# Minibinder designs against an ASCH domain-containing protein

The target is an ASCH domain-containing protein from a viral metagenome.

Target sequence: MSKLKIYKQALRSFIVTSRFNTETWSENKRFRERNPSIHCIYGSPDPVKREIPIDTPLFVLEMNNDTNQIIGIGLIQNRPSKNNYRIYSDGNYNRYKYVGHQHIMREDMTEEEEQIMQVFDILCFKGNRHMKRGQGLKAFPIETLFRCSIRMDLVKFVADMFEKRQLKNENI

Starting binder sequence: MKKLTKEEAKKIIREFLKKNRKKNSKELLNGDPETRKEREELLEILAEFGGEVFIDAFMEVREEEKKK

Predicted structure:
Amino acid sequence: MSKLKIYKQALRSFIVTSRFNTETWSENKRFRERNPSIHCIYGSPDPVKREIPIDTPLFVLEMNNDTNQIIGIGLIQNRPSKNNYRIYSDGNYNRYKYVGHQHIMREDMTEEEEQIMQVFDILCFKGNRHMKRGQGLKAFPIETLFRCSIRMDLVKFVADMFEKRQLKNENI
Amino acid sequence: MKKLTKEEAKKIIREFLKKNRKKNSKELLNGDPETRKEREELLEILAEFGGEVFIDAFMEVREEEKKK
């Protein structure tokens, strides 16, 4: 069994991407302002890729295709909402909505977290393997995460970003 | 345009990381126009080498800082 295949089998949470432009991000932001219990929300024409198990954590890289920058990261479960939310005047054709209650804006990231977002800017927006095309939630390439994992486990790094904020916000 | 070697790209990334070590996202993304332009040019030049080279440079700088 290859080292890549072993890495894939060990994964318990996943990185995905959602594509925005400046206009659709503004619409998403306004929707969340009107619905403050919703910290992040993503539309998709299809369910997330079948290889990703239902009810697993998904870390959503929020891409701005106008600025070629990651806007922030949302945390959702791989289970579509039963509610039929209307977010976009133009983009309500996406059948599936994924809702989350944890979100990290890029401006609120630490110095090290920002430097890791520079990595995701490169990986998502540059070169022939960019993620700018398509609709909905697309899995970030696991082979790329595996190659990076020789030096740093990017999935663990992103998971820890959320864990640190959860511990800070607990009332226990 | 001249093609960078992997080692030249890594050196450029290391210099960027050291220069901007203490800057947060607000300062990098919303800073003056020249800072934003430098960042964009860096990312364009280095896109060919992928994230692995950036992470390698990042870990080296981090390790060097821990020794101080």
């Amino acid at each position: 069994m290859s080292k890549l295949k072993i890495y894939k089998q060990a994964l318990r949470s996943f990185i995905v991407t959602s594509r925005f432009n400046t206009e659709t991000w503004s619409e998403n932001k306004r929707f969340r302002e009107r619905n403050p219990s919703i910290h992040c929300i993503y539309g998709s024409p299809d369910p997330v890729k079948r290889e990703i198990p239902i009810d697993t954590p998904l870390f959503v890289l929020e891409m701005n295709n106008d600025t070629n920058q990651i806007i922030g990261i949302g945390l959702i479960q791989n289970r579509p909402s039963k509610n039929n939310y209307r977010i976009y005047s133009d983009g309500n054709y996406n059948r599936y909505k994924y809702v989350g209650h944890q979100h990290i804006m890029r401006e609120d990231m630490t110095e090290e977290e920002e430097q890791i977002m520079q990595v995701f800017d490169i990986l998502c927006f540059k070169g022939n393997r960019h993620m700018k095309r398509g609709q909905g939630l697309k899995a970030f390439p696991i082979e790329t995460l595996f190659r990076c994992s020789i030096r740093m486990d990017l999935v663990k790094f992103v998971a820890d970003m959320f864990e640190k904020r959860q511990l800070k916000n607990e009332n226990i | 345009m001249k093609k960078l070697t992997k080692e030249e790209a890594k050196k450029i990334i290391r210099e960027f990381l050291k220069k901007n070590r203490k800057k947060n996202s607000k300062e990098l993304l919303n800073g003056d126009p020249e800072t934003r332009k430098e960042r964009e040019e860096l990312l364009e030049i280095l896109a060919e080498f992928g994230g692995e080279v950036f992470i390698d440079a990042f870990m080296e700088v981090r390790e060097e800082e821990k020794k101080k």

All structures and binding effects described here come from computation rather than measurement.

## The contact helices and the face around target V119

Trial 1 made E44D+I55K+E63R in the starting design, the first baseline, and computed binding went down. Binder E44 had formed a salt bridge with target K126, while I55, on helix 4, had rested against target V119, C148 and L154. Binder E63 had only grazed target R151. The variant could not be placed reliably on the target. Putting a charged lysine into a hydrophobic patch was a plausible cost, but so was shortening the acid that reached target K126.

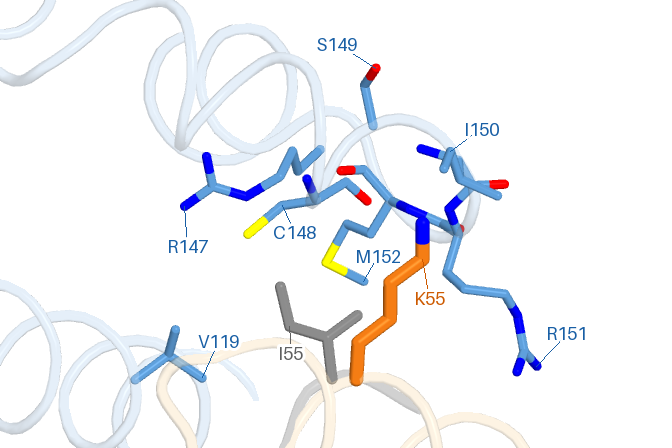
Binder I55K, overlaid on the earlier pose near target V119, C148, R151 and M152, with the old side chain in gray, the new one in orange and target residues in blue. Dashes in these pictures mark polar contacts in a single prediction; the text goes by what most predictions agree on, which may be fewer bonds.

Trial 2, L29F+F54D+M59L, lowered computed binding. In the baseline, L29 on helix 2 lay against target R106. On helix 4, F54 covered target Q118, V119 and I122, and M59 met target R151. No dependable pose emerged for the variant. Aspartate is short and costly to remove from water, so it probably made a poor substitute for a ring over valine and isoleucine, although the other replacements may have contributed.

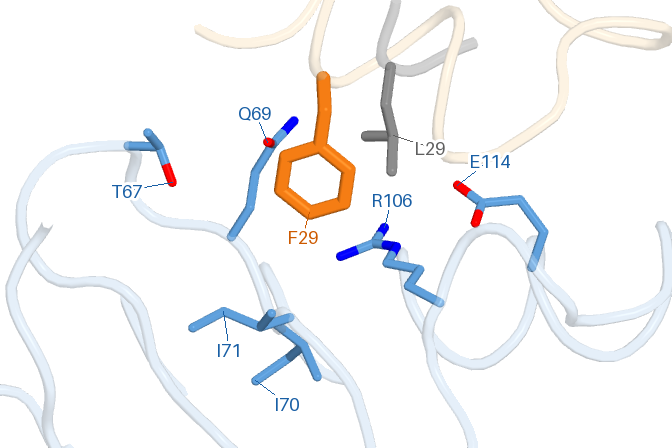
Binder L29F, with surrounding target residues including Q69, R106 and E114.

With R21A+R39K+E63A in trial 3, computed binding fell. Binder R21, in the loop before helix 2, and E63 had been peripheral. R39, on helix 3, had leaned on target Q118 and paired with target D121, despite the nearby positive charge of target R106. The new binding arrangement was uncertain. Lysine kept the charge but lacked arginine's reach and broad hydrogen-bonding head, which may have mattered, though R39K was never tested alone.

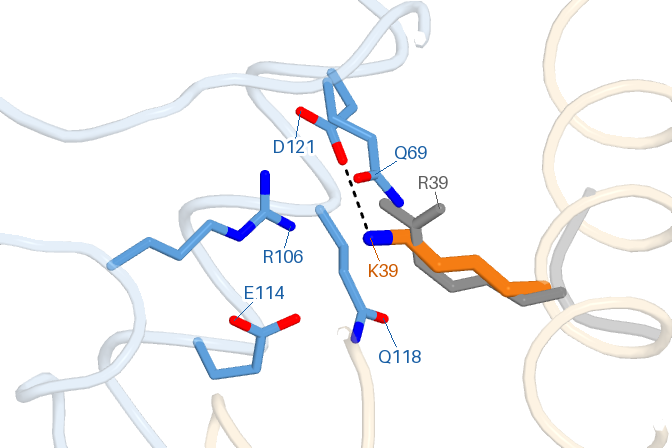
Binder R39K, with target Q69, R106, E114, Q118 and D121.

Trial 4 made the single replacement I55L, and computed binding went up. Leucine kept isoleucine's contacts with target V119, C148 and L154 and also reached target R151 and M152. Binder E52 and D56 settled against target R151 as well. Leucine branches farther from the backbone and is more comfortable in a helix, so it may have filled this hydrophobic site better while seating its neighbors more closely. This design became the baseline.

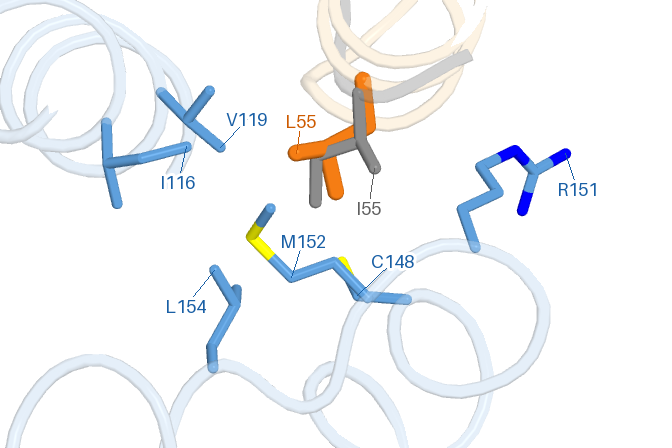
Binder I55L, among target I116, V119, C148, R151, M152 and L154.

## Helix 2 near target R106, and helix 4 near target Q115

In trial 5, L29E brought computed binding down. The binder's leucine had lain against target Q69 and R106, whereas glutamate made only a hydrogen bond to Q69, with no salt bridge to the arginine. Binder S25 traded its hydrogen bond to the target R106 backbone for other bonds to target R106 and E114. Binder K22 came against target E111, but S25 and L28 lost their packing on target E114. The new polar contacts apparently did not repay the loss of a close fit.

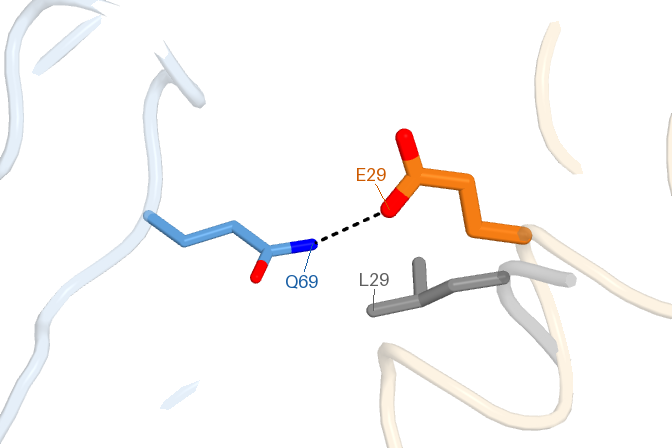
Binder L29E beside target Q69, with the old binder overlaid on the new pose.

Trial 6 combined K22Y+F54G+R62Q, and computed binding dropped sharply. Binder K22, in the loop, had brushed target E111. F54 had covered target Q115, Q118 and V119, and R62 had formed a salt bridge with target E112. The variant had no trustworthy pose. Glycine removed the ring and tends to destabilize helices, while glutamine removed the charge needed for the bridge. Either change, or the tyrosine in the loop, could have contributed.

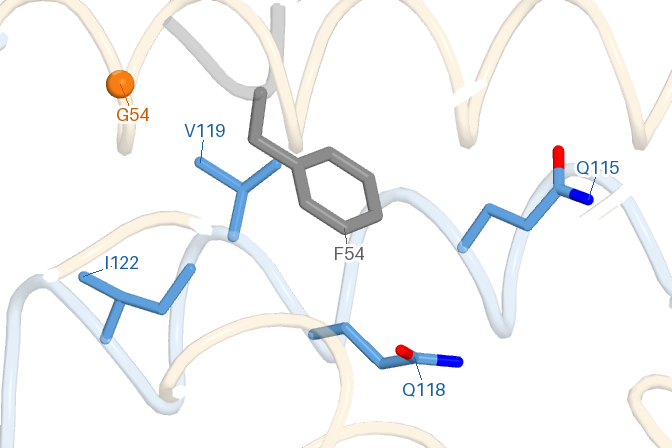
Binder F54G, overlaid on the earlier pose with target Q115, Q118, V119 and I122.

For K26E in trial 7, computed binding went down. The lysine on helix 2 had rested against target E107, but glutamate found no stable partner and the binder shifted. Binder L43 gained contact with target K126, while S25 lost its bond to the target R106 backbone and both S25 and L28 came away from target E114. Placing an acid beside the acidic target E107 may have pushed helix 2 out of position.

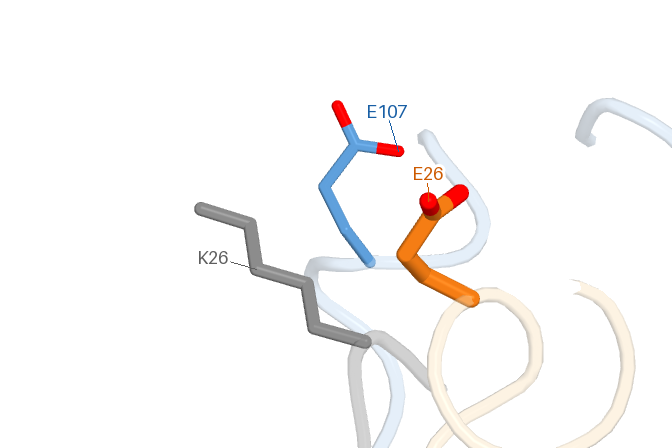
Binder K26E, with target E107.

Trial 8 tested L29Q, which reduced computed binding. Where leucine had met target Q69 and R106, glutamine kept only a faint contact with R106. Since both glutamate and its neutral counterpart fared worse, negative charge alone was an unlikely explanation. Leucine's nonpolar shape probably suited the carbon-rich stems of these target side chains.

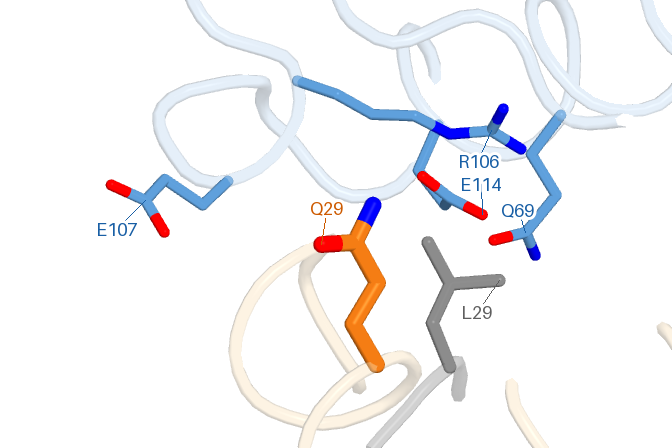
Binder L29Q, with target Q69, R106, E107 and E114.

Trial 9 introduced L28I+F54Y+R62K, and computed binding rose. Binder Y54 kept the ring's contacts with target Q115, Q118 and V119 and added a hydrogen bond to the Q115 backbone. Binder K62 preserved the salt bridge to target E112. On helix 2, I28 only skimmed target E114 and Q118, where leucine had sat firmly on E114. Tyrosine plausibly suited a surface mixing hydrophobic and polar groups, but no variant separated its effect from the others. All three replacements entered the baseline.

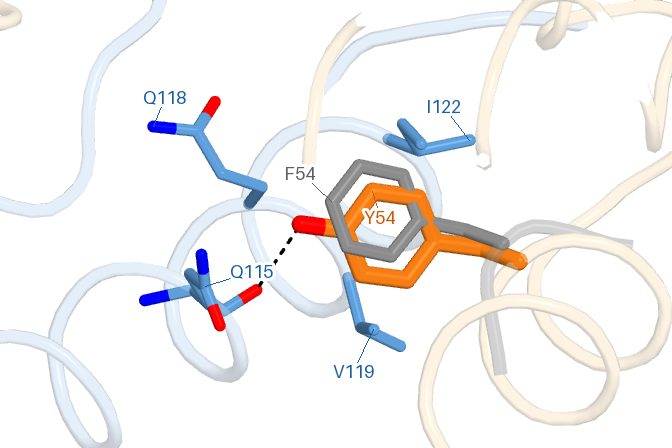
Binder F54Y, with target Q115, Q118, V119 and I122.

## The rim around target E111, Q115 and R147

Trial 10 made N24I in the loop leading into helix 2, and computed binding declined. The asparagine had lightly touched target E111 and E114, while isoleucine lightly touched target Q118 in a shifted pose. Binder S25 left target R106 for Q118 and D121, and binder L17 lost target Q115. Asparagine often stabilizes turns and the starts of helices, so a branched hydrophobic residue may have reshaped the loop that positioned S25.

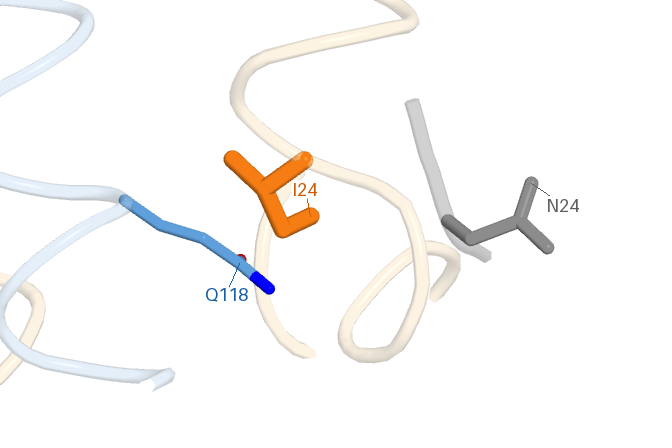
Binder N24I near target Q118, with the old binder overlaid on the new pose.

Computed binding went down with L17M in trial 11. Leucine on helix 1 had packed against target Q115, which methionine scarcely reached. The hydrogen bond from binder Y54 also moved from the backbone of that glutamine to its side chain. The more flexible methionine may have supported target Q115 less well.

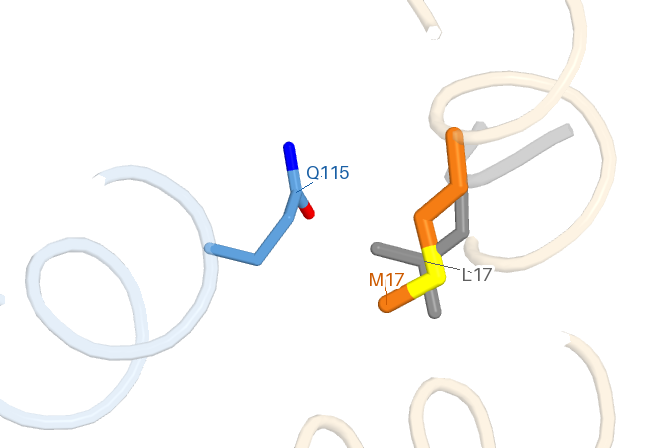
Binder L17M, with target Q115.

Trial 12 made E40D on helix 3, and computed binding fell steeply. Neither acid held a lasting contact with the target, yet the pose moved. Binder L17 lost target Q115, and S25 lost both its packing and its hydrogen bond at target R106. In exchange, binder Y54 reached target I122 and binder E63 paired with target R151. Direct contacts at position 40 did not explain the result. Aspartate favors helices less than glutamate does, so an effect on the binder's own structure was possible.

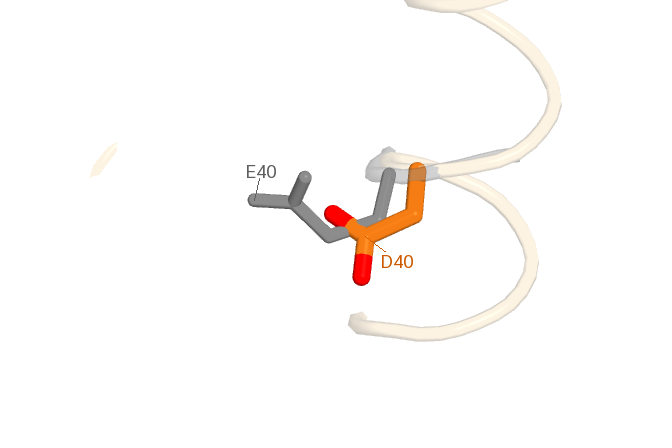
Binder E40D, with the old binder overlaid on the new pose and no target residue close enough to be drawn.

Trial 13, K23Y+G50E+M59Y, produced a large fall in computed binding. Binder K23 had been at the fringe of target E111, and M59 at the fringe of target R151 and M152. G50, in the loop before helix 4, had no regular target partner. The variant's placement was unreliable, and these sparse baseline contacts offered little explanation. The turn may have needed glycine's flexibility, or the tyrosines may have been too bulky.

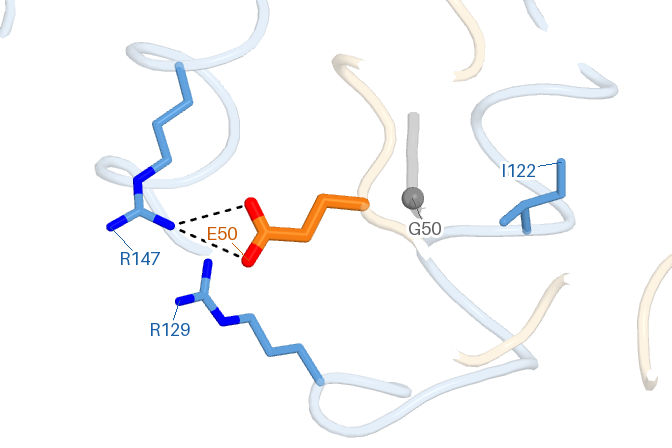
Binder G50E, with target I122, R129 and R147.

In trial 14, K22H+R39H+E52Y sent computed binding far down. Binder H22 remained as marginal to target E111 as lysine had been. H39 lost the arginine's salt bridge to target D121 and its hydrogen bond and packing at target Q118. Y52 lay against target T144, R147 and C148, but gave up glutamate's salt bridge to R147 and its contacts with target R151. Binder S25 and L29 also lost contacts at target R106, while Y54 switched its hydrogen bond to target Q118 and reached I122. The added packing apparently could not compensate for the lost charge pairs, though individual costs remained unresolved.

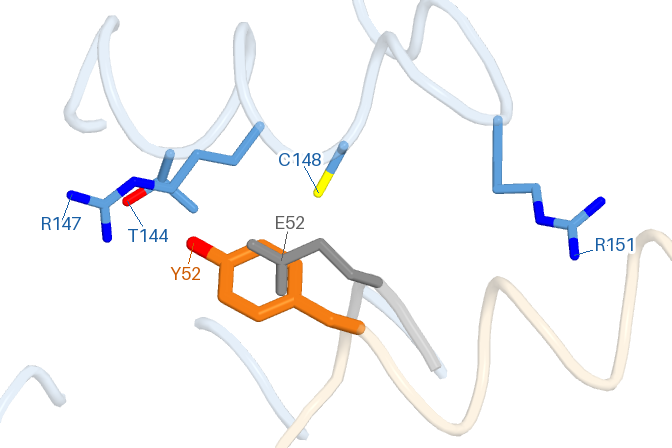
Binder E52Y, with target T144, R147, C148 and R151.

Trial 15 made K22G alone, and computed binding went up by a large margin. Lysine had only brushed target E111, whereas glycine hydrogen-bonded to it through the binder's backbone. Binder N24 now rested on target T110, and S25 gained contact with target E107 and a backbone-to-backbone hydrogen bond with target M109. Glycine's small size and conformational freedom probably let the binder's loop settle along the target's loop. Binder Y54 lost its bond to the target Q115 backbone, so that bond was evidently dispensable. K22G was carried into the baseline.

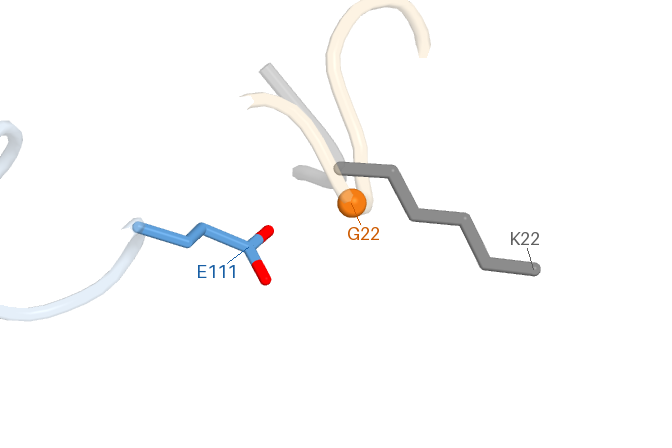
Binder K22G, with target E111.

Trial 16 combined F16R+L29M+F58L, and computed binding went down substantially. Binder F58, on helix 4, had spanned target E112, Q115, I116 and M152, but leucine retained only Q115. On helix 1, R16 lost phenylalanine's slight contact with target Q118. Binder M29 kept target R106 and added Q69. Elsewhere, binder R39 lost its packing on target Q118, as did Y54 on target Q115. Shrinking position 58 was the most visible loss, although the charge introduced at position 16 might also have disturbed the fold.

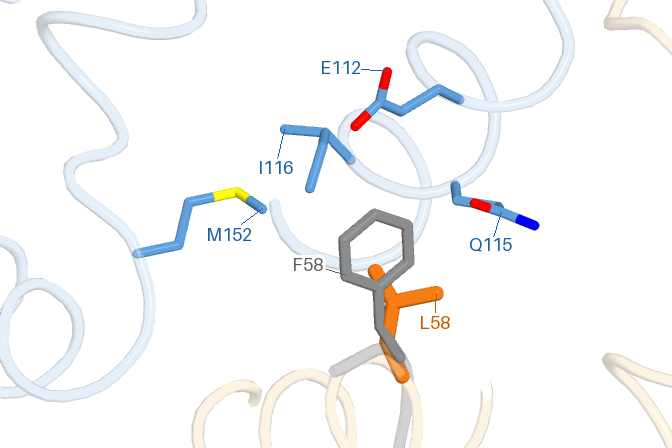
Binder F58L, with target E112, Q115, I116 and M152.

## The final design and what the target favors

The best design was the baseline from trial 15, carrying K22G+L28I+F54Y+I55L+R62K. Its computed binding was far above that of the starting design, and its interface was predicted with confidence.

Final binder sequence: MKKLTKEEAKKIIREFLKKNRGKNSKEILNGDPETRKEREELLEILAEFGGEVYLDAFMEVKEEEKKK

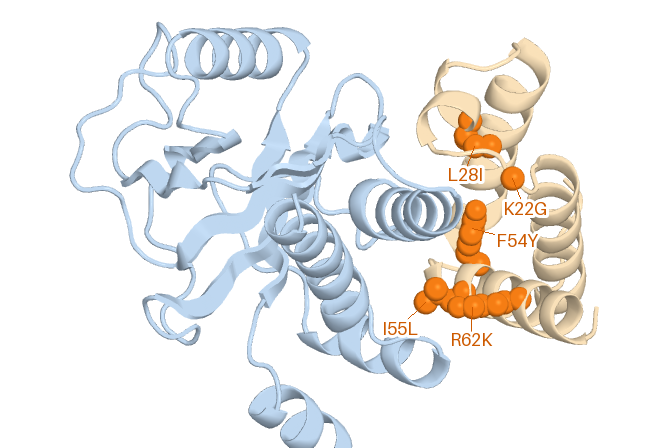
The final complex, with the target in pale blue, the binder in pale orange and the side chains that differ from the start as orange spheres.

The predictions favored a hydrophobic center on binder helix 4: leucine at 55 against target V119, C148, R151 and M152, and aromatic rings at 54 and 58 across the target helix bearing Q115, I116 and V119. Binder L43 and L46 extended this surface over target I122. Complementary charges surrounded it, with binder R39 paired to target D121, E44 to target K126, E52 to target R147, D56 to target R151 and K62 to target E112. Support for the rings and salt bridges came from modelled contacts and combined replacements, so it was less direct than for L55.

The other anchor was the binder's loop and helix 2. Here the predictions favored glycine at 22, asparagine at 24, lysine at 26 and leucine at 29, around an S25 that hydrogen-bonded to target R106, M109 and E114. They also preferred leucine at 17 against target Q115, and glutamate at 40 despite its lack of steady contact.

By these predictions, the changes to avoid were polar residues at binder position 29, an acid facing target E107, and replacements that pulled binder S25 off the target R106 backbone. Less certainly, they also argued against charging or shrinking the hydrophobic center and against trading its surrounding salt bridges for extra packing.